Substitutions in a minibinder directed against a Sphingosinicellaceae DUF4142 domain-containing protein

Target sequence: MSRLVTFAFAGLIATSAAQAAPTTDAGSYVAQAGASDLYEKTSSQLVLANAQRADVRRFAQMMIDDHGKTTQQVVAAAKQDRVTAGPPAMTAEQTQMIKDLRAATGAQRESLYVQQQVKAHQQALDLHRSFANGGSTPMLKKVAGGAVPIIQKHVEMVTNLAAAPAVTR

Starting binder sequence: DDDDFEALLEALQRLWWYVDVMEADVRQASDDSEDGDEARRFLDVLDKILNKLFAEVLQAMDD

Co-folded model of the target and the binder:
């Protein structure tokens, strides 16, 4: 007779996220900004391999470049503010978004990427705005404030990508 | 196999972050010396190599 062990923790793990959220705590800001940048670089590398739309490829390359620079700025500011920064880890939501991109292929991956970018950039905008306005440390506030207009430009660009009709063969 | 690729991705992500830390240190030290310029160029090359390796591992996981 076989005994089956039932795992009841799946939903609990998903709810322990880890969603990007506005914060005034410097350690939380650094962790969330790093996770956001890591998601953007990872998702953009995935889509670059097979994206058919040239505008999507240009956007993805920009995400790798701009979010790489943001990470460097946050790390430098954290040192100046004496805030400990370690290697980032994606949130449960961001990890799931990467898994969803990997499961999709071709134009479906491309379309999903654009949809994810709309949501992810709105969350990043809230994160950087909130810390720029109410953050607890001065150099990180300055970096967050500088990131806001960059992320706003990204939101405009990705909104235009989402509105454009897909071209498939 | 997939566990091996996941571990490799995590290692590359940590290396990528350490390169970003070193780039931030070099920029903060920000002198116009030839040594500063050479360090920035080296770290830029290393960053490009890590981006390429990361992309190759992601592609291999899709296969």

All structures and changes in binding described here were predicted by computation, and none was measured.

Relative to the starting design, which was the first reference, p.Asp25Lys weakened the predicted association. In the binder's first helix, Asp25 had formed a salt bridge with target Lys79, whereas the lysine variant could not be placed on the target with confidence. Replacing an attraction with two neighbouring positive charges was the likely cause.

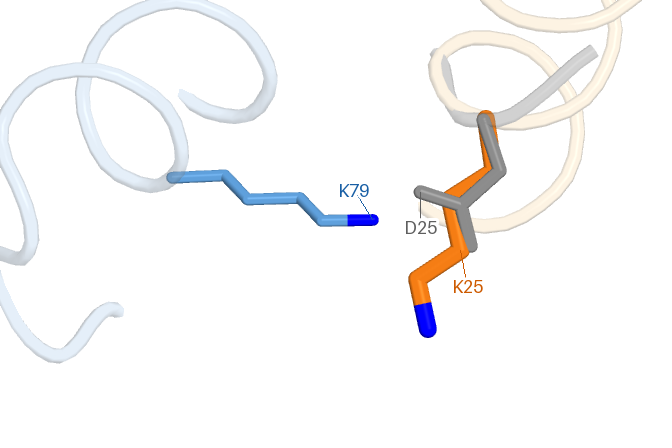
Close-up of p.Asp25Lys and target Lys79, with the old side chain in gray, the new one in orange and target residues in blue. Only one of the repeated predictions is pictured each time, with dashes for its possible hydrogen bonds; the text counts only contacts that most of the models share.

The next variant combined p.Leu58Phe and p.Gln59Arg in the second helix, and predicted binding improved. Phe58 lay against target Gln45 and Leu46, as the leucine had, while Arg59, like the glutamine, only grazed target Ala49 and Asn50. Elsewhere, binder Asp2 and Phe5 engaged target Arg102 and binder Trp16 reached target Gln45, although binder Glu23 lost its hydrogen bond to target Gln72 and binder Phe54 left target Thr42. The aromatic ring may have filled its site better, but the two substitutions were not separated. This variant became the reference.

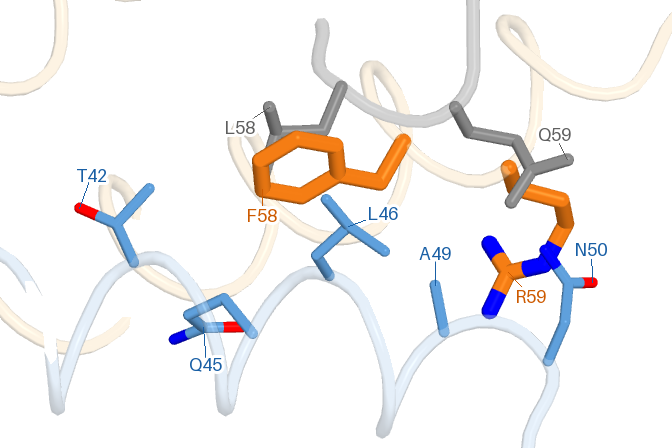
Close-up of p.Leu58Phe and p.Gln59Arg with target Thr42, Gln45, Leu46, Ala49 and Asn50.

The combination of p.Phe5Trp, p.Glu23Asp, p.Asn51His and p.Asp62Arg merited attention because it impaired modelled binding. Trp5 still rested on target Arg102, Asp23 hydrogen-bonded to target Gln72, and His51 retained the bond to target Gln45. Near the binder's C-terminus, however, Asp62 had hydrogen-bonded to target Asn50 and paired with target Arg109, and Arg62 now placed a like charge beside the latter. Repulsion was a plausible contributor, as was the loss of binder Glu6's salt bridge to target Arg102.

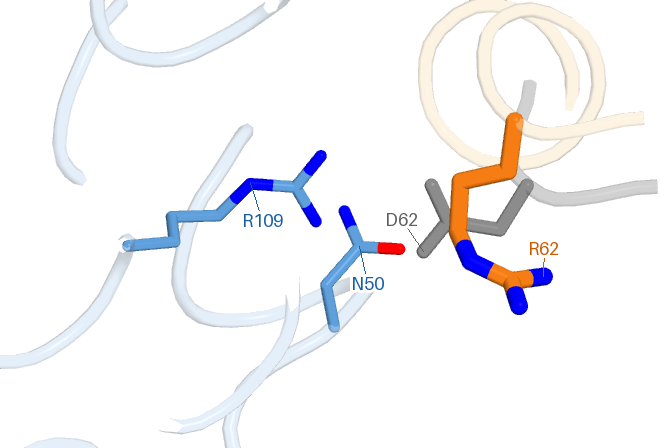
Close-up of p.Asp62Arg with target Asn50 and Arg109.

Together, p.Glu6Ala and p.Arg59Leu amounted to a downgrade in predicted binding. Early in the first helix, Glu6 had formed a salt bridge with target Arg102, whereas alanine made no lasting contact. Leu59 settled against target Ala49, which the arginine had only brushed, but this apparently did not compensate for the missing charge pair.

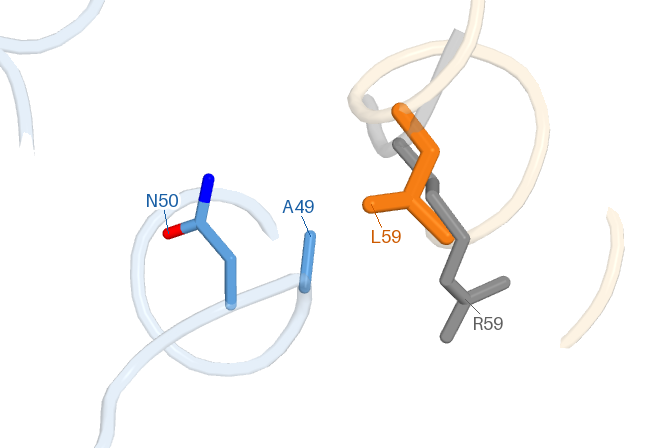
Close-up of p.Arg59Leu with target Ala49 and Asn50.

Compared with the reference, p.Asn51Gln strengthened the computed association. Asn51, in the second helix, had hydrogen-bonded to target Gln45. Glutamine, longer by a methylene group, instead bonded to target Gln61 and lay against target Ile64, which binder Trp16 now also touched. The extra reach probably allowed the side chain to combine polar and nonpolar contact. This variant became the reference.

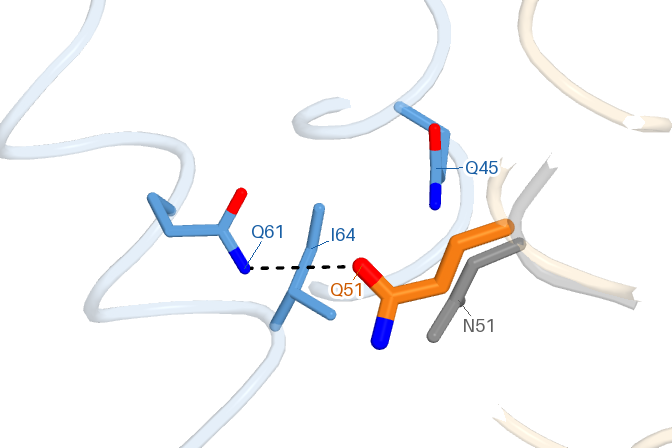
Close-up of p.Asn51Gln with target Gln45, Gln61 and Ile64.

When p.Glu23Leu was paired with the reversion p.Gln51Asn, predicted binding worsened. In the first helix, Leu23 stayed against target Gln72 but could not hydrogen-bond to it as the glutamate had. Asn51 returned to target Gln45, giving up target Gln61 and Ile64. Given the preceding result, the reversion could have explained the decline, leaving the leucine's effect unresolved.

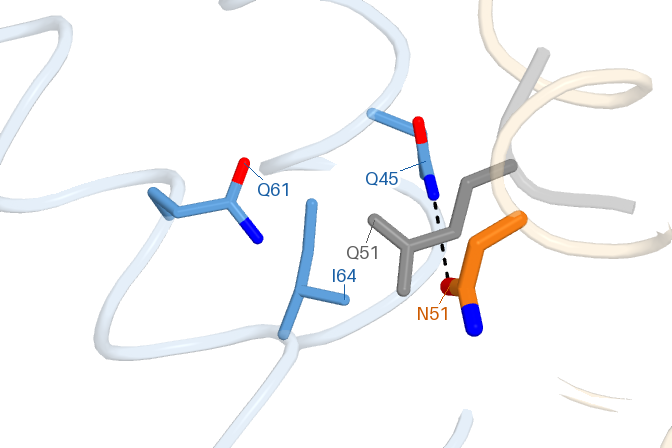
Close-up of p.Gln51Asn with target Gln45, Gln61 and Ile64.

The substitution p.Gln13Tyr was of interest because it impaired predicted binding. From the first helix, Gln13 had rested on target Leu38 and hydrogen-bonded to target Thr42. Tyrosine touched both without forming the bond, and binder Met61 lost contact with target Arg102. The bulky ring may have shifted the binder slightly on the target.

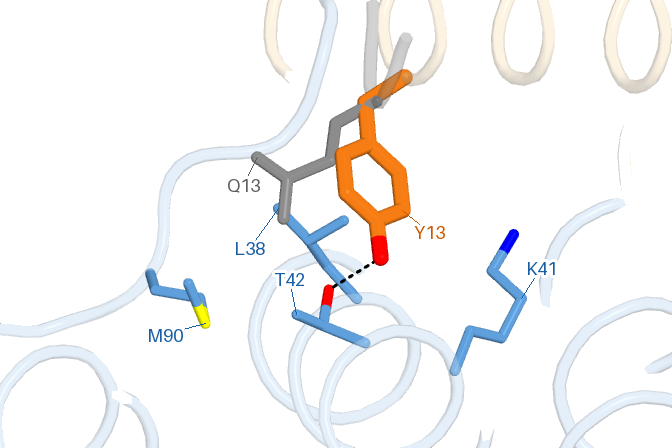
Close-up of p.Gln13Tyr with target Leu38, Lys41, Thr42 and Met90.

The pair p.Arg14Met and p.Phe54Arg was best regarded as neutral for modelled binding. Met14, in the first helix, preserved the arginine's contact with target Pro87. In the second helix, Arg54 lay against target Gln45, as the phenylalanine had, and added hydrogen bonds to it and to target Thr42. Binder Gln13 meanwhile lost its own bond to that threonine, so gains and losses may have cancelled. The reference was retained.

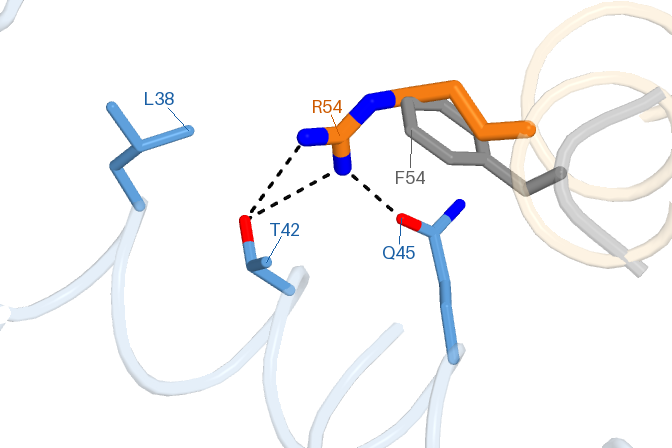
Close-up of p.Phe54Arg with target Leu38, Thr42 and Gln45.

Relative to the reference, p.Arg14Val did not appreciably alter the predicted association, and it was not adopted. The short valine lost the arginine's contact with Pro87, in a target loop, but binder Tyr18 came to rest on that proline. A long side chain at position 14 therefore seemed dispensable.

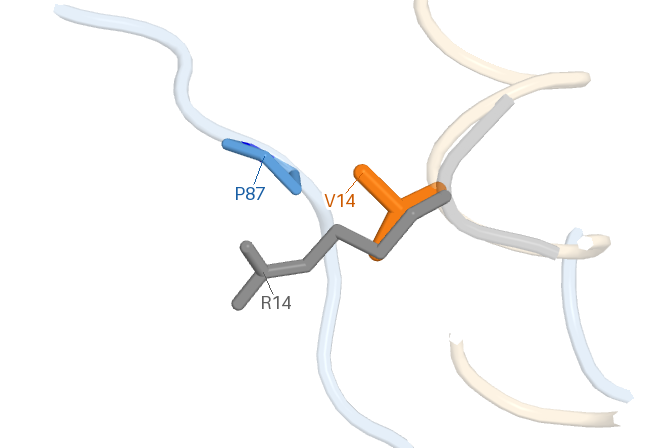
Close-up of p.Arg14Val with target Pro87.

With p.Asp62Asn, computed binding worsened. Asparagine has nearly the shape of aspartate but no charge. It hydrogen-bonded to target Arg109, in place of the salt bridge to that residue and the bond to target Asn50. Alongside the earlier arginine variant, this single substitution suggested that the negative charge at binder position 62 mattered.

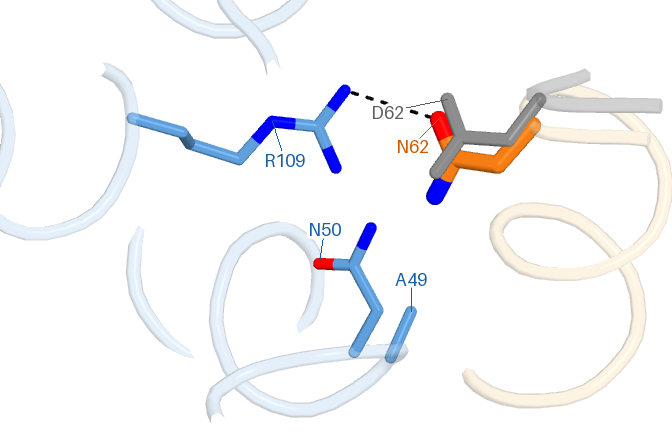
Close-up of p.Asp62Asn with target Ala49, Asn50 and Arg109.

A variant carrying p.Asp2Arg, p.Phe5Tyr, p.Gln51Ala and p.Ala55Ser was notable for leaving predicted binding about the same. Asp2 and Phe5 only skimmed target Arg102 in this reference; Arg2 brought a like charge near it, and Tyr5 made no stable contact. Ala51 gave up target Gln61 and Ile64 and scarcely reached target Gln45, while Ser55 remained in marginal contact with target Ala49. The contacts did not explain why these changes were tolerated, and the result cautioned against treating binder Gln51 as essential. The reference stood.

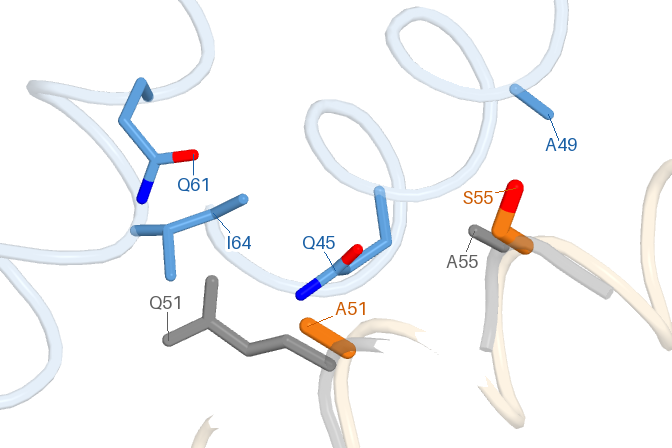
Close-up of p.Gln51Ala and p.Ala55Ser with target Gln45, Ala49, Gln61 and Ile64.

Taken together, p.Glu23Met and p.Arg27Asn represented an upgrade in predicted binding. Glu23 and Arg27, a turn apart in the first helix, had both hydrogen-bonded to target Gln72. Met23 lay against it without bonding, and Asn27 made only glancing contact. Binder Val21 gained contact with target Val75 and binder Gln51 with target Gln45, while binder Ala24 left target Ala76. Exposed hydrogen bonds compete with water and may have been worth little here, although neither substitution could be credited alone. This variant became the reference.

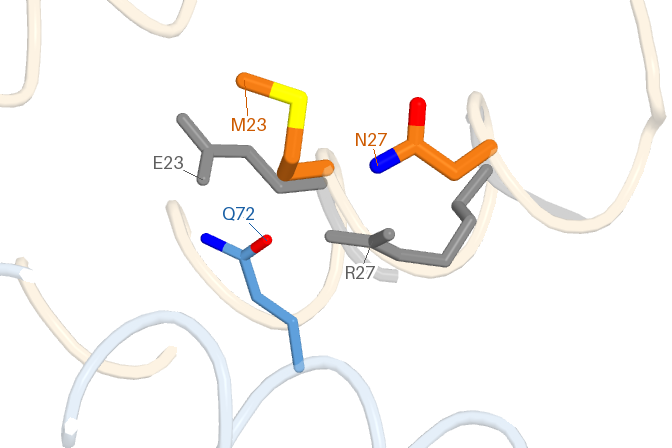
Close-up of p.Glu23Met and p.Arg27Asn with target Gln72.

Against that reference, p.Val21Leu with p.Ala55Pro weakened the modelled association. Leu21 largely lost the valine's contact with target Val75. Pro55 rested on target Gln45, Leu48 and Ala49, where alanine had made little contact, but binder Gln51 withdrew from target Gln45. Proline lacks a backbone amide hydrogen and may have distorted the second helix, though a poorer fit at position 21 was also possible.

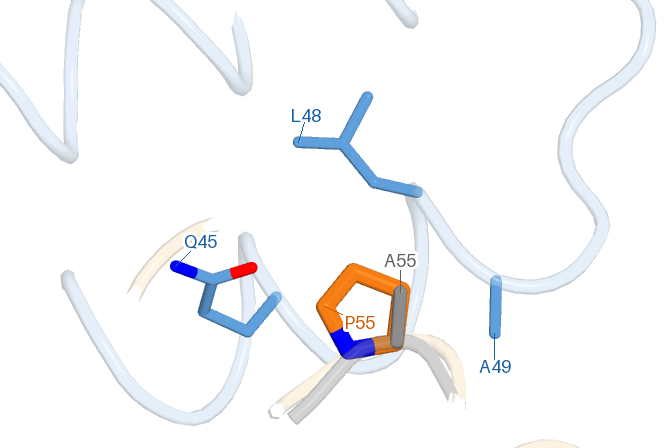
Close-up of p.Ala55Pro with target Gln45, Leu48 and Ala49.

For the variant combining p.Trp16Asp, p.Asp25Leu, p.Ala29Lys and p.Ala55Gln, predicted binding improved. Trp16, in the first helix, had lain across target Lys41, Gln45 and Ile64; aspartate exchanged these contacts for a salt bridge with the lysine. Leu25 replaced the salt bridge to target Lys79 with nonpolar contact, suggesting that the earlier lysine variant had suffered from more than the loss of an acid. Lys29, like the alanine, had no persistent partner. Gln55 reached target Gln45, Leu48 and Ala49, as proline had, but also hydrogen-bonded to the first and is well suited to a helix. The individual contributions were unresolved, and all four substitutions passed into the new reference.

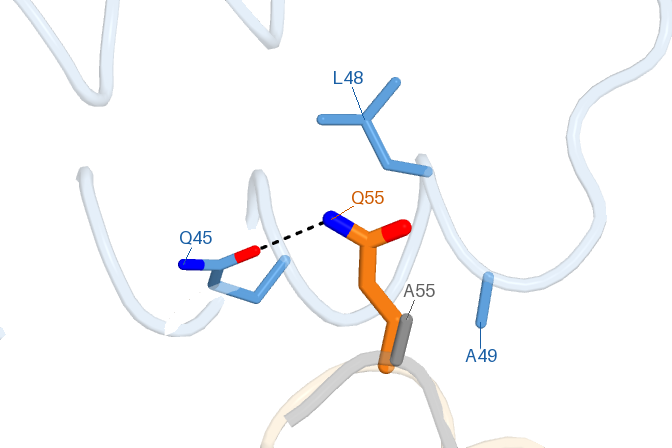
Close-up of p.Ala55Gln with target Gln45, Leu48 and Ala49, the old binder being laid onto the new pose.

The set p.Asp4Glu, p.Gln13Ile, p.Arg14Ala and p.Glu56Ala deserved mention because it hardly moved computed binding. Binder positions 4 and 56 had no lasting target contact before or after. Ile13 stayed on target Leu38 without the bond to target Thr42, which suggested that tyrosine's earlier penalty had owed more to its bulk than to that lost bond. Ala14 left target Pro87, as valine had. None of these substitutions was kept.

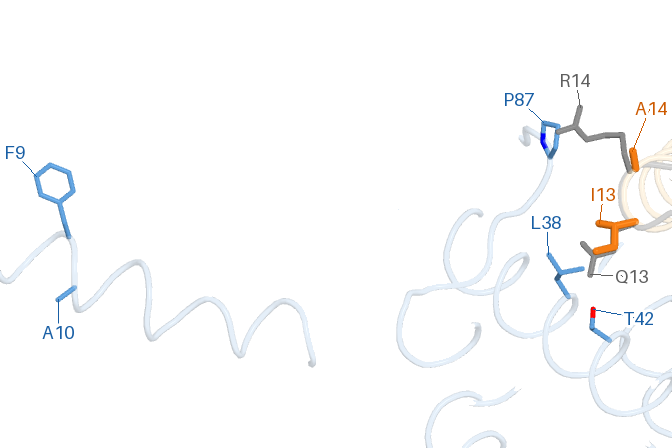
Close-up of p.Gln13Ile and p.Arg14Ala with target residues including Leu38, Thr42 and Pro87.

The pair p.Asp1Asn and p.Glu6Asp could be considered neutral for predicted binding and was not adopted. The binder's N-terminal residue made no stable target contact in either form. Asp6 preserved the salt bridge with target Arg102, implying that charge mattered more than length at this position.

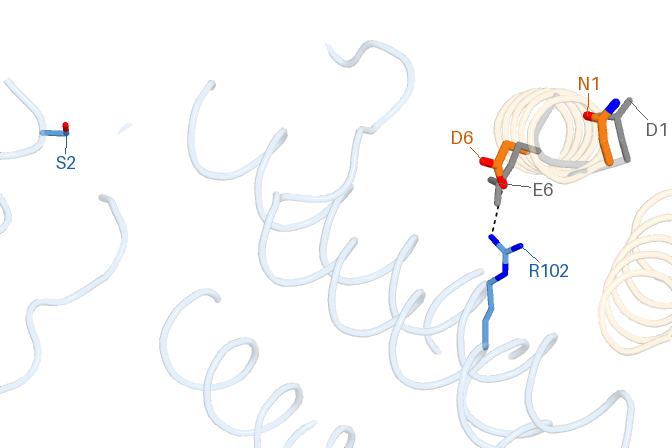
Close-up of p.Glu6Asp and p.Asp1Asn with target Ser2 and Arg102.

The best design overall thus carried p.Trp16Asp, p.Glu23Met, p.Asp25Leu, p.Arg27Asn, p.Ala29Lys, p.Asn51Gln, p.Ala55Gln, p.Leu58Phe and p.Gln59Arg. It was predicted to bind far better than the starting design, and its interface was modelled with confidence.

Final binder sequence: DDDDFEALLEALQRLDWYVDVMMALVNQKSDDSEDGDEARRFLDVLDKILQKLFQEVFRAMDD

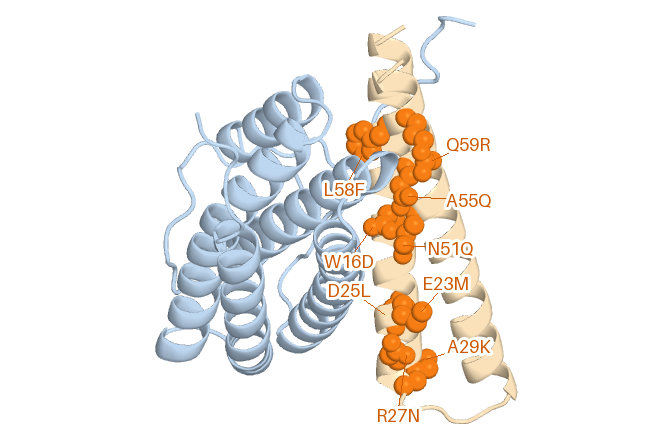
The whole final complex, with the target in pale blue, the binder in pale orange and side chains differing from the start as orange spheres.

Overall, the predictions favored acidic binder residues opposite the target's positive charges: Asp62 at Arg109, Glu6 or Asp6 at Arg102, and Asp16 with Asp20 at Lys41. Between these charge pairs, the first helix placed Trp17 on the target loop from Ala85 to Pro88, and Val21, Met23 and Leu25 on target Val75, Gln72 and Lys79, respectively, although Trp17 and Asp20 were never varied. In the second helix, the favored design had glutamines at 51 and 55, able both to pack and to hydrogen-bond around target Gln45, Ala49, Gln61 and Ile64, and an aromatic ring at 58 against target Leu46. Binder position 14 tolerated varied side chains. The predictions disfavored lysine at binder position 25, tyrosine at 13 and loss of the negative charge at 62 and, less certainly because they were tested only in combination, alanine at 6, leucine at 21 and proline at 55.